Interviewer: The target is a DUF2917 domain-containing protein from Geobacteraceae, possibly just one domain of it, and the binder is a nanobody.

The target sequence: MEIGLDNGAVLGIDGRGQGFVLRCLAGCLWVTRGDGRDYFIKAGKTMEFGRSDSVVVEAWGEARVLFVTPVGKEREGIVAPAWHLVSTP

The starting nanobody: QVQLVESGGGLVQAGGSLRLSCAASGISISYLGMAWYRQDPGKQRALVARIFRSGLTLYDDSVKGRFTISRDNAKNTVHLQMNSLKPEDTAVYYCNAVYPLYEARYWGQGTQVTVSS

Where do they meet?

Designer: On the target's strands and neighbouring loops, around aromatic Trp30, Phe40 and Trp60, aliphatic Val10 and Val56, and acidic Asp38 and Glu58. Numbering runs sequentially along each chain. All structures and outcomes here are computed, and nothing is measured.

Interviewer: Would the candidate F52D/L58F/P100I be preferred over the starting design?

Designer: No, the start is predicted to bind far better. Its Phe52 lies against target Val10, Trp30, Val56 and Glu58, Leu58 against target Val56, and Pro100 against Trp30, Phe40 and Trp60. The candidate has no reliable placement. Aspartate probably suits that greasy patch beside an acid poorly, but the edits can't be separated.

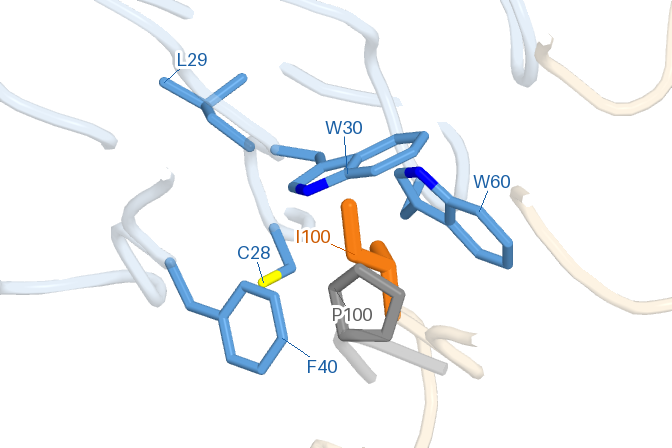
P100I laid onto the earlier pose, with the old side chain gray, the new one orange, and target residues including Trp30, Phe40 and Trp60 blue. The close-ups each come from a single predicted structure, whose polar contacts are dashed; only those that persist from model to model count as bonds in the text.

Interviewer: Is L32Y expected to increase affinity?

Designer: Yes, an increase is expected, and this becomes the current lead. Leucine and tyrosine at this CDR1 position both just graze target Trp60, while binder Arg105 loses a hydrogen bond to the target's Asp38 backbone. The contacts don't explain the gain.

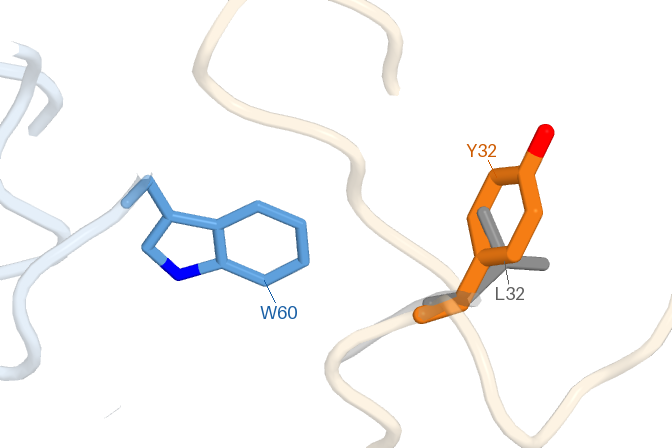
L32Y beside target Trp60.

Interviewer: Is G33P/S54P/Y99V a stronger binder?

Designer: No, it's predicted to be far weaker. In the current lead, Gly33 brushes target Trp30 and Trp60, Ser54 brushes Thr88, and Tyr99 rests on Trp60. The candidate finds no dependable pose. Proline restricts the backbone and might distort either CDR1 or CDR2, though no edit can be singled out.

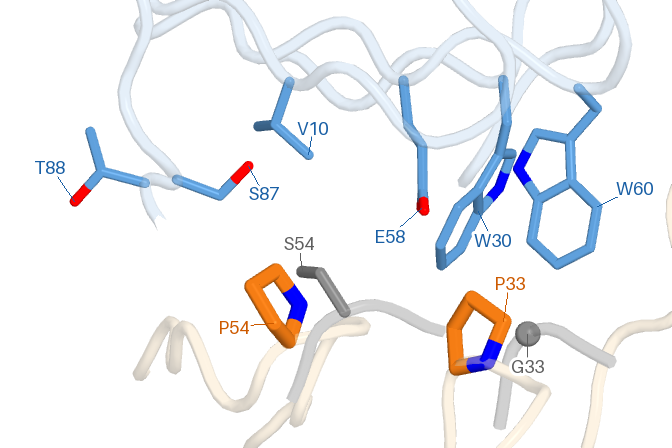
G33P and S54P with target Trp30, Glu58, Trp60 and Thr88.

Interviewer: Would G55L be preferred over the current lead?

Designer: No, neither is predicted to bind better, so glycine stays. Neither residue at this CDR2 position keeps in contact with the target, so the added hydrophobic group apparently has nothing to cover.

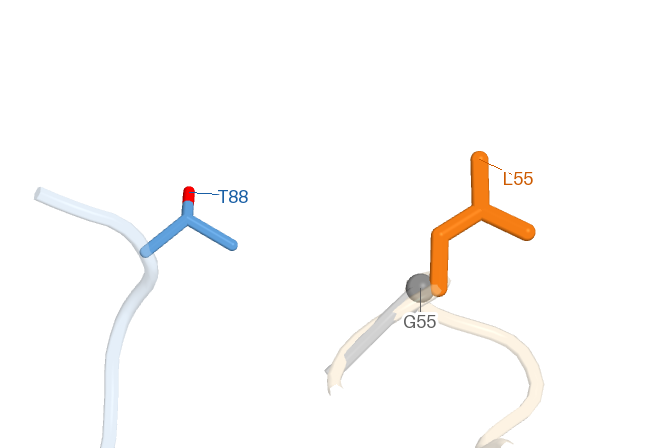
G55L with target Thr88.

Interviewer: Should R105S raise affinity?

Designer: No, a large decrease is expected. Arg105 in CDR3 forms a salt bridge with target Asp38 and lies against Phe40. With serine, the model cannot settle on a complex. Serine has neither the charge nor the reach, which plausibly costs both interactions.

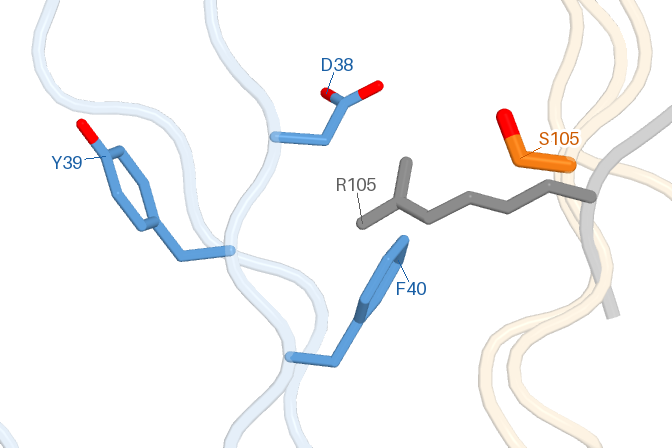
R105S with target Asp38, Tyr39 and Phe40.

Interviewer: Does R105Y make a stronger binder?

Designer: No, a far weaker one is predicted, again without a trustworthy pose. Tyrosine could in principle cover target Phe40, but it cannot form a salt bridge with Asp38. Together with serine, that suggests bulk can't replace the positive charge.

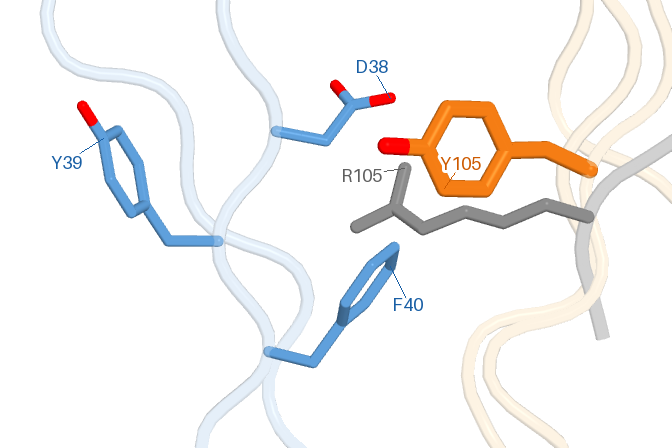
R105Y with target Asp38, Tyr39 and Phe40.

Interviewer: Would L58I/V98P/L101I be favored for engaging the target?

Designer: No, the current lead is predicted to bind far better. Binder residue 58 leaves target Val56 and only grazes Thr32. Pro98 keeps valine's contacts with Trp30 and Phe40, but Ile101 merely skims Trp60, where leucine rested. Binder Glu103 also leaves Phe40. Despite gains elsewhere, including a hydrogen bond from binder Ser54 to target Ser87, looser hydrophobic packing may be the problem.

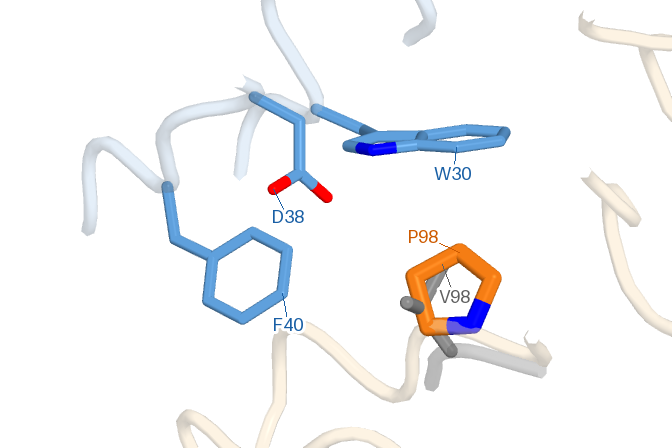
V98P with target Trp30, Asp38 and Phe40.

Interviewer: Is an affinity gain expected from L56M/P100V/R105Y?

Designer: No, a large loss is expected. Met56 keeps leucine's contacts with target Val10 and Val86 but drops Ser87 and Thr88. Val100 retains proline's aromatic neighbours and adds Cys28. Tyr105 covers Phe40 and trades the Asp38 salt bridge for a hydrogen bond, while binder Arg50 abandons target Thr32 and pairs with Asp38. R105Y already fares badly alone, so the other edits can't be judged.

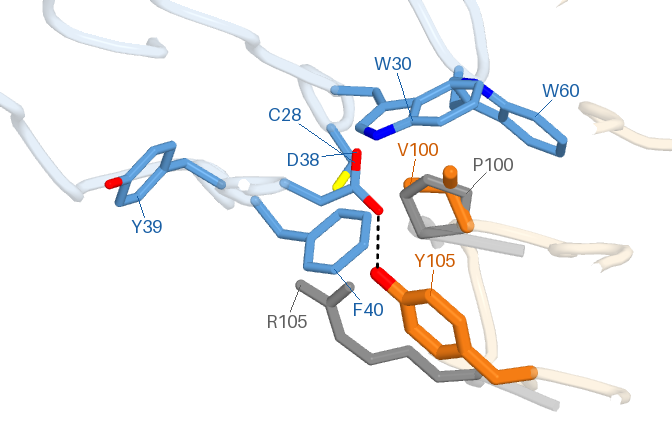
P100V and R105Y with target Trp30, Asp38, Phe40 and Trp60.

Interviewer: Is the G33A variant a stronger binder?

Designer: No, it's predicted to be much weaker, with no credible placement. Gly33 only brushes target Trp30 and Trp60, yet one added methyl group is disruptive. There may be no room for a side chain, or CDR1 may need glycine's backbone freedom. Either would also fit the earlier candidate with proline here.

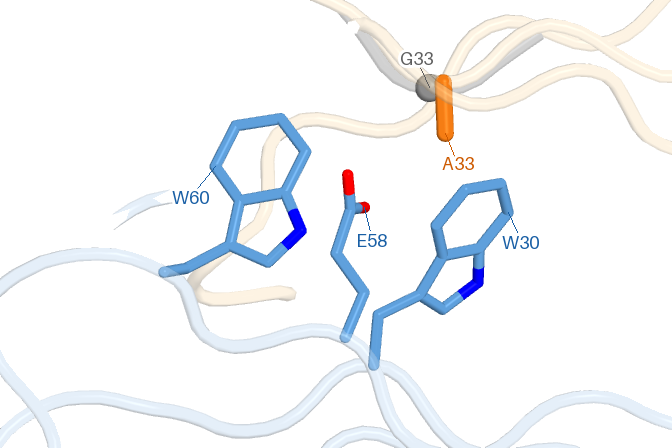
G33A laid onto the earlier pose, with target Trp30, Glu58 and Trp60.

Interviewer: Would R53M be preferred?

Designer: No, the current lead is far ahead in predicted binding. Arg53 in CDR2 forms a salt bridge with target Glu58, hydrogen-bonds to Asn7 and the Ala59 backbone, and lies on Trp60. Methionine keeps the Trp60 contact and makes a backbone hydrogen bond to Glu58, but loses arginine's polar links, probably the main cost. Binder Arg50 also loses its hydrogen bond to target Thr32.

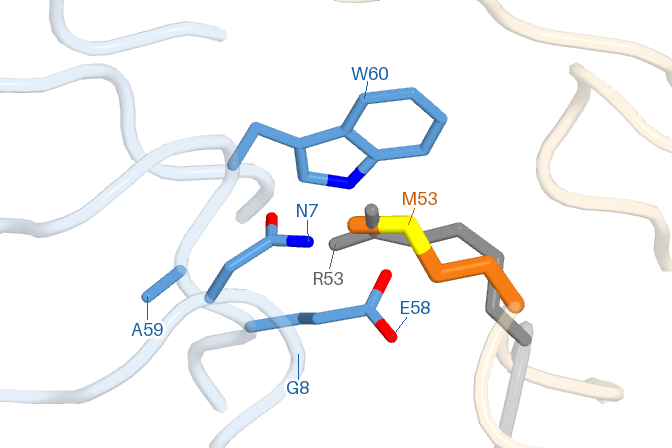
R53M with target Asn7, Glu58, Ala59 and Trp60.

Interviewer: Is F52M/L56I/Y102K expected to increase affinity?

Designer: Yes, an increase is expected, and these edits join L32Y in the current lead. Met52 covers target Val10, Trp30 and Glu58, as phenylalanine did. Ile56 keeps leucine's contacts with Val10, Val86, Ser87 and Thr88. Residue 102 has no lasting contact either way. Binder Arg50 gains a hydrogen bond to the target's Val56 backbone, so the reshaped side chains may let CDR2 sit better, but no single edit earns the credit.

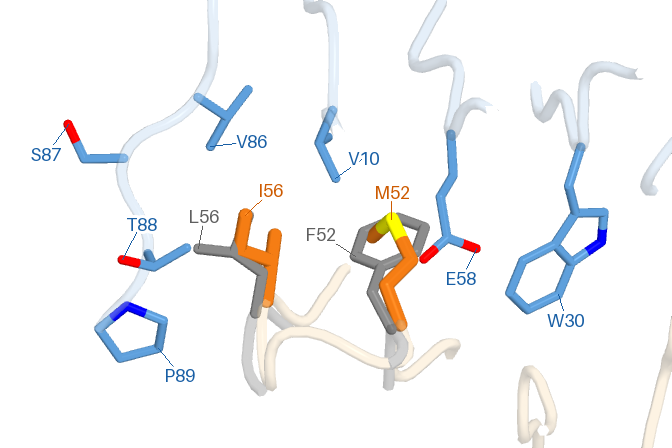
L56I and F52M with target Val10, Trp30, Glu58, Val86 and Thr88.

Interviewer: Does R50N/V98M/A104F bind more strongly?

Designer: No, it's predicted to bind far more weakly. Arg50 in CDR2 lies across target Trp30 and Thr32, hydrogen-bonding to Thr32 and the backbones of Trp30 and Val56. The shorter asparagine keeps only the Trp30 packing. Met98 retains valine's partners, and Phe104 loses alanine's light touch on Phe40. The framework gains contacts around target Gly36 to Asp38, while binder Ile56 loses Ser87 and Thr88. Arginine's lost network is a likely cause, though it isn't isolated.

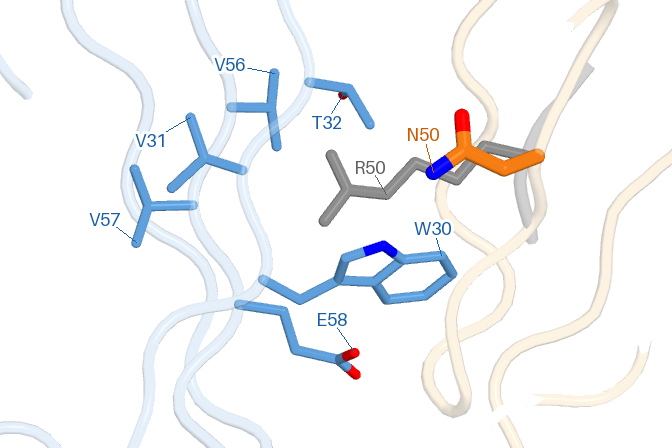
R50N with target Trp30, Thr32 and Val56.

Interviewer: Would P100A be preferred over the current lead?

Designer: No, the current lead is predicted to bind much better. Alanine at this CDR3 position still meets target Phe40 and Trp60 but loses Trp30. Binder Arg50 also loses its hydrogen bonds to the target backbone, and framework Leu47 leaves target Thr32. Proline's ring may help seat the neighbouring contacts in this design.

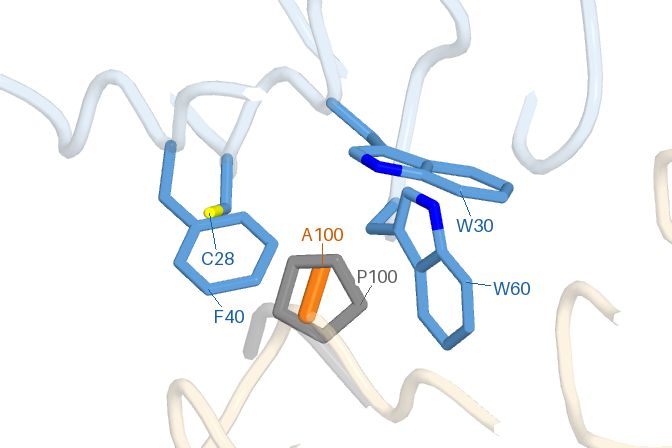
P100A with target Cys28, Trp30, Phe40 and Trp60.

Interviewer: Should Y99D increase affinity?

Designer: No, essentially no change is expected, so tyrosine stays. Aspartate rests against target Trp60 as tyrosine does, suggesting that this CDR3 contact doesn't depend on an aromatic ring.

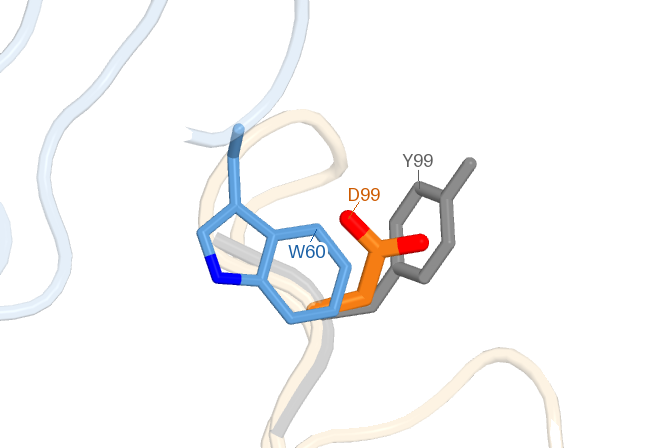
Y99D beside target Trp60.

Interviewer: Is I51F/R53E/P100Y a stronger binder?

Designer: No, it's predicted to be far weaker and has no convincing pose. Ile51 only grazes target Trp30 in the current lead. Glu53 would bring a negative charge to target Glu58, where arginine makes a salt bridge, and Tyr100 could crowd the aromatic rings around proline. Repulsion and crowding are both plausible, and can't be told apart.

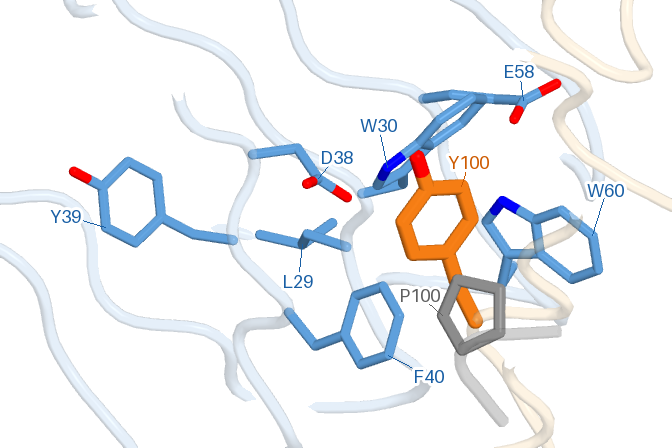
P100Y laid onto the earlier pose, with target Trp30, Phe40 and Trp60.

Interviewer: Would R53L be favored?

Designer: No, the current lead is predicted to bind better. Leucine lies against target Glu58 and Trp60 and keeps the backbone hydrogen bond to Glu58. The salt bridge and the bonds to Asn7 and Ala59 go, as does binder Arg50's bond to target Val56. Hydrophobic contact seems to replace only part of arginine's role.

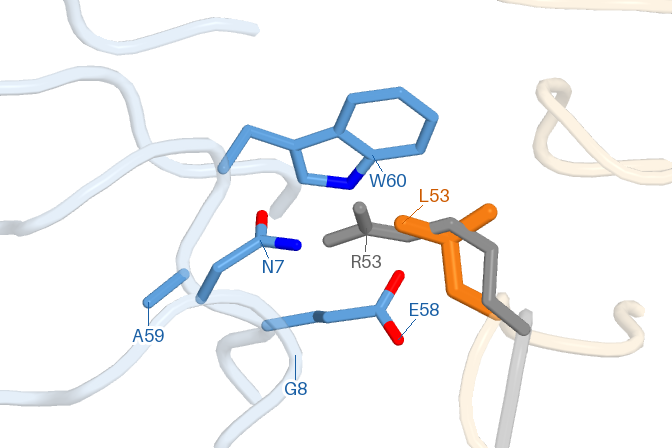
R53L with target Asn7, Glu58, Ala59 and Trp60.

Interviewer: Is R53M expected to increase affinity in the current lead, which now carries Met52?

Designer: No, a decrease is expected, though smaller than before. Methionine again keeps target Trp60 and the backbone bond to Glu58 while losing arginine's side-chain bonds. Binder Ser54 now hydrogen-bonds to target Glu58, which may soften the loss.

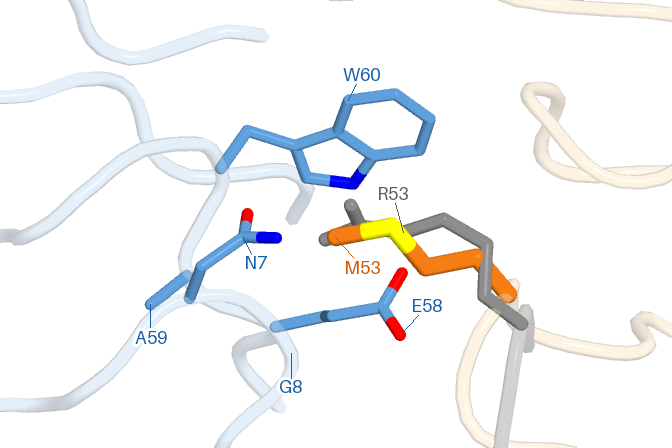
R53M with target Asn7, Glu58, Ala59 and Trp60.

Interviewer: Does G33F/M52N/S54W make a stronger binder?

Designer: No, a far weaker one is predicted, with no reliable pose. Phenylalanine goes where even alanine is disruptive, polar asparagine replaces the methionine covering target Val10 and Trp30, and bulky tryptophan replaces a serine that skims Val10, Glu58 and Thr88. Losing Gly33 could be enough, leaving the other edits unresolved.

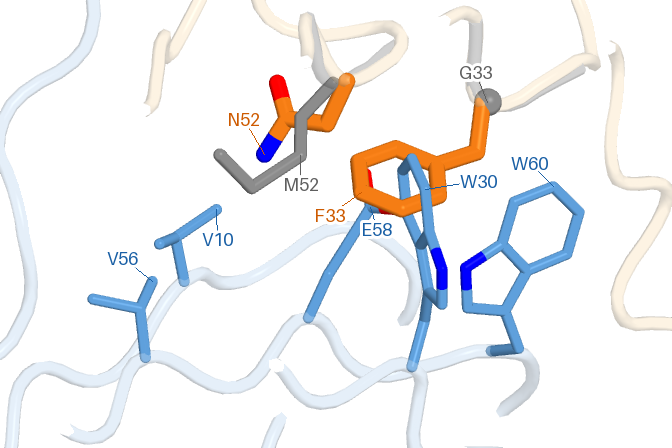
M52N and G33F laid onto the earlier pose, with target Val10, Trp30, Glu58 and Trp60.

Interviewer: Would I56L/L58T/P100A be preferred?

Designer: No, neither is predicted to bind better, so the current lead stays. Leu56 loses target Ser87, Thr58 only grazes target Thr32 and Val56, and Ala100 again loses Trp30. Yet P100A alone is far worse. Binder Arg50 keeps its bonds to the target backbone this time, which may matter, but the contacts don't show how the accompanying edits compensate.

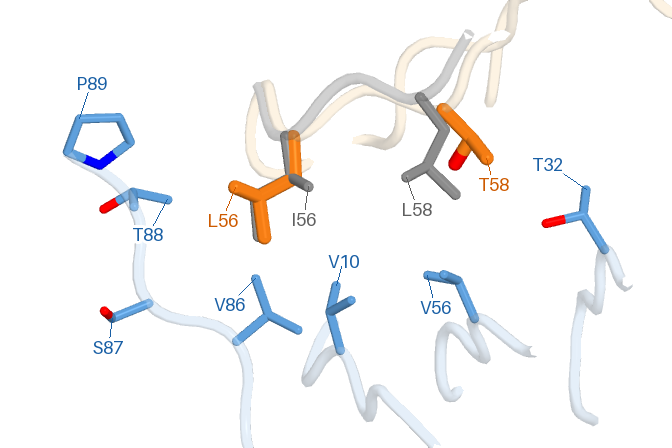
I56L and L58T with target Val10, Thr32, Val56, Val86 and Thr88.

Interviewer: Which design is best overall?

Designer: The one carrying L32Y/F52M/L56I/Y102K. It is predicted to bind far better than the start, with a confidently modelled interface.

Its sequence: QVQLVESGGGLVQAGGSLRLSCAASGISISYYGMAWYRQDPGKQRALVARIMRSGITLYDDSVKGRFTISRDNAKNTVHLQMNSLKPEDTAVYYCNAVYPLKEARYWGQGTQVTVSS

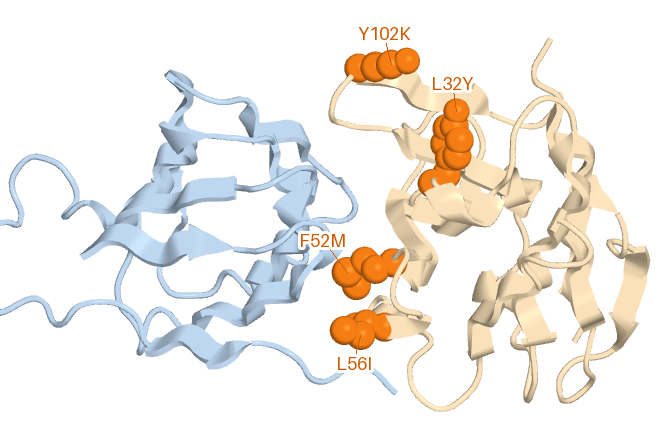
The final complex, target pale blue and binder pale orange, with side chains that differ from the start as orange spheres.

Interviewer: What does this target want from a binder?

Designer: The predictions favor arginines around a hydrophobic centre. Binder Arg53 pairs with target Glu58, and Arg105 with Asp38, each also lying against an aromatic ring. Arg50 bonds to target Thr32 and the strand backbone, though it is never changed alone. Framework Tyr37, Gln44 and Leu47 hold the target's loop from Gly36 to Asp38, and binder Glu103 pairs with target Lys42.

In the centre, the predictions favor Met52 and Ile56 around target Val10, with Val98, Pro100 and Leu101 across the patch formed by Trp30, Phe40 and Trp60. Tyrosine is preferred to leucine at binder position 32, for unclear reasons. Position 55 tolerates leucine and position 99 aspartate, without predicted gain.

They argue against adding a side chain at binder Gly33, removing the positive charge at 53 or 105, or shrinking Pro100 on its own, since alanine is tolerated there only alongside other edits.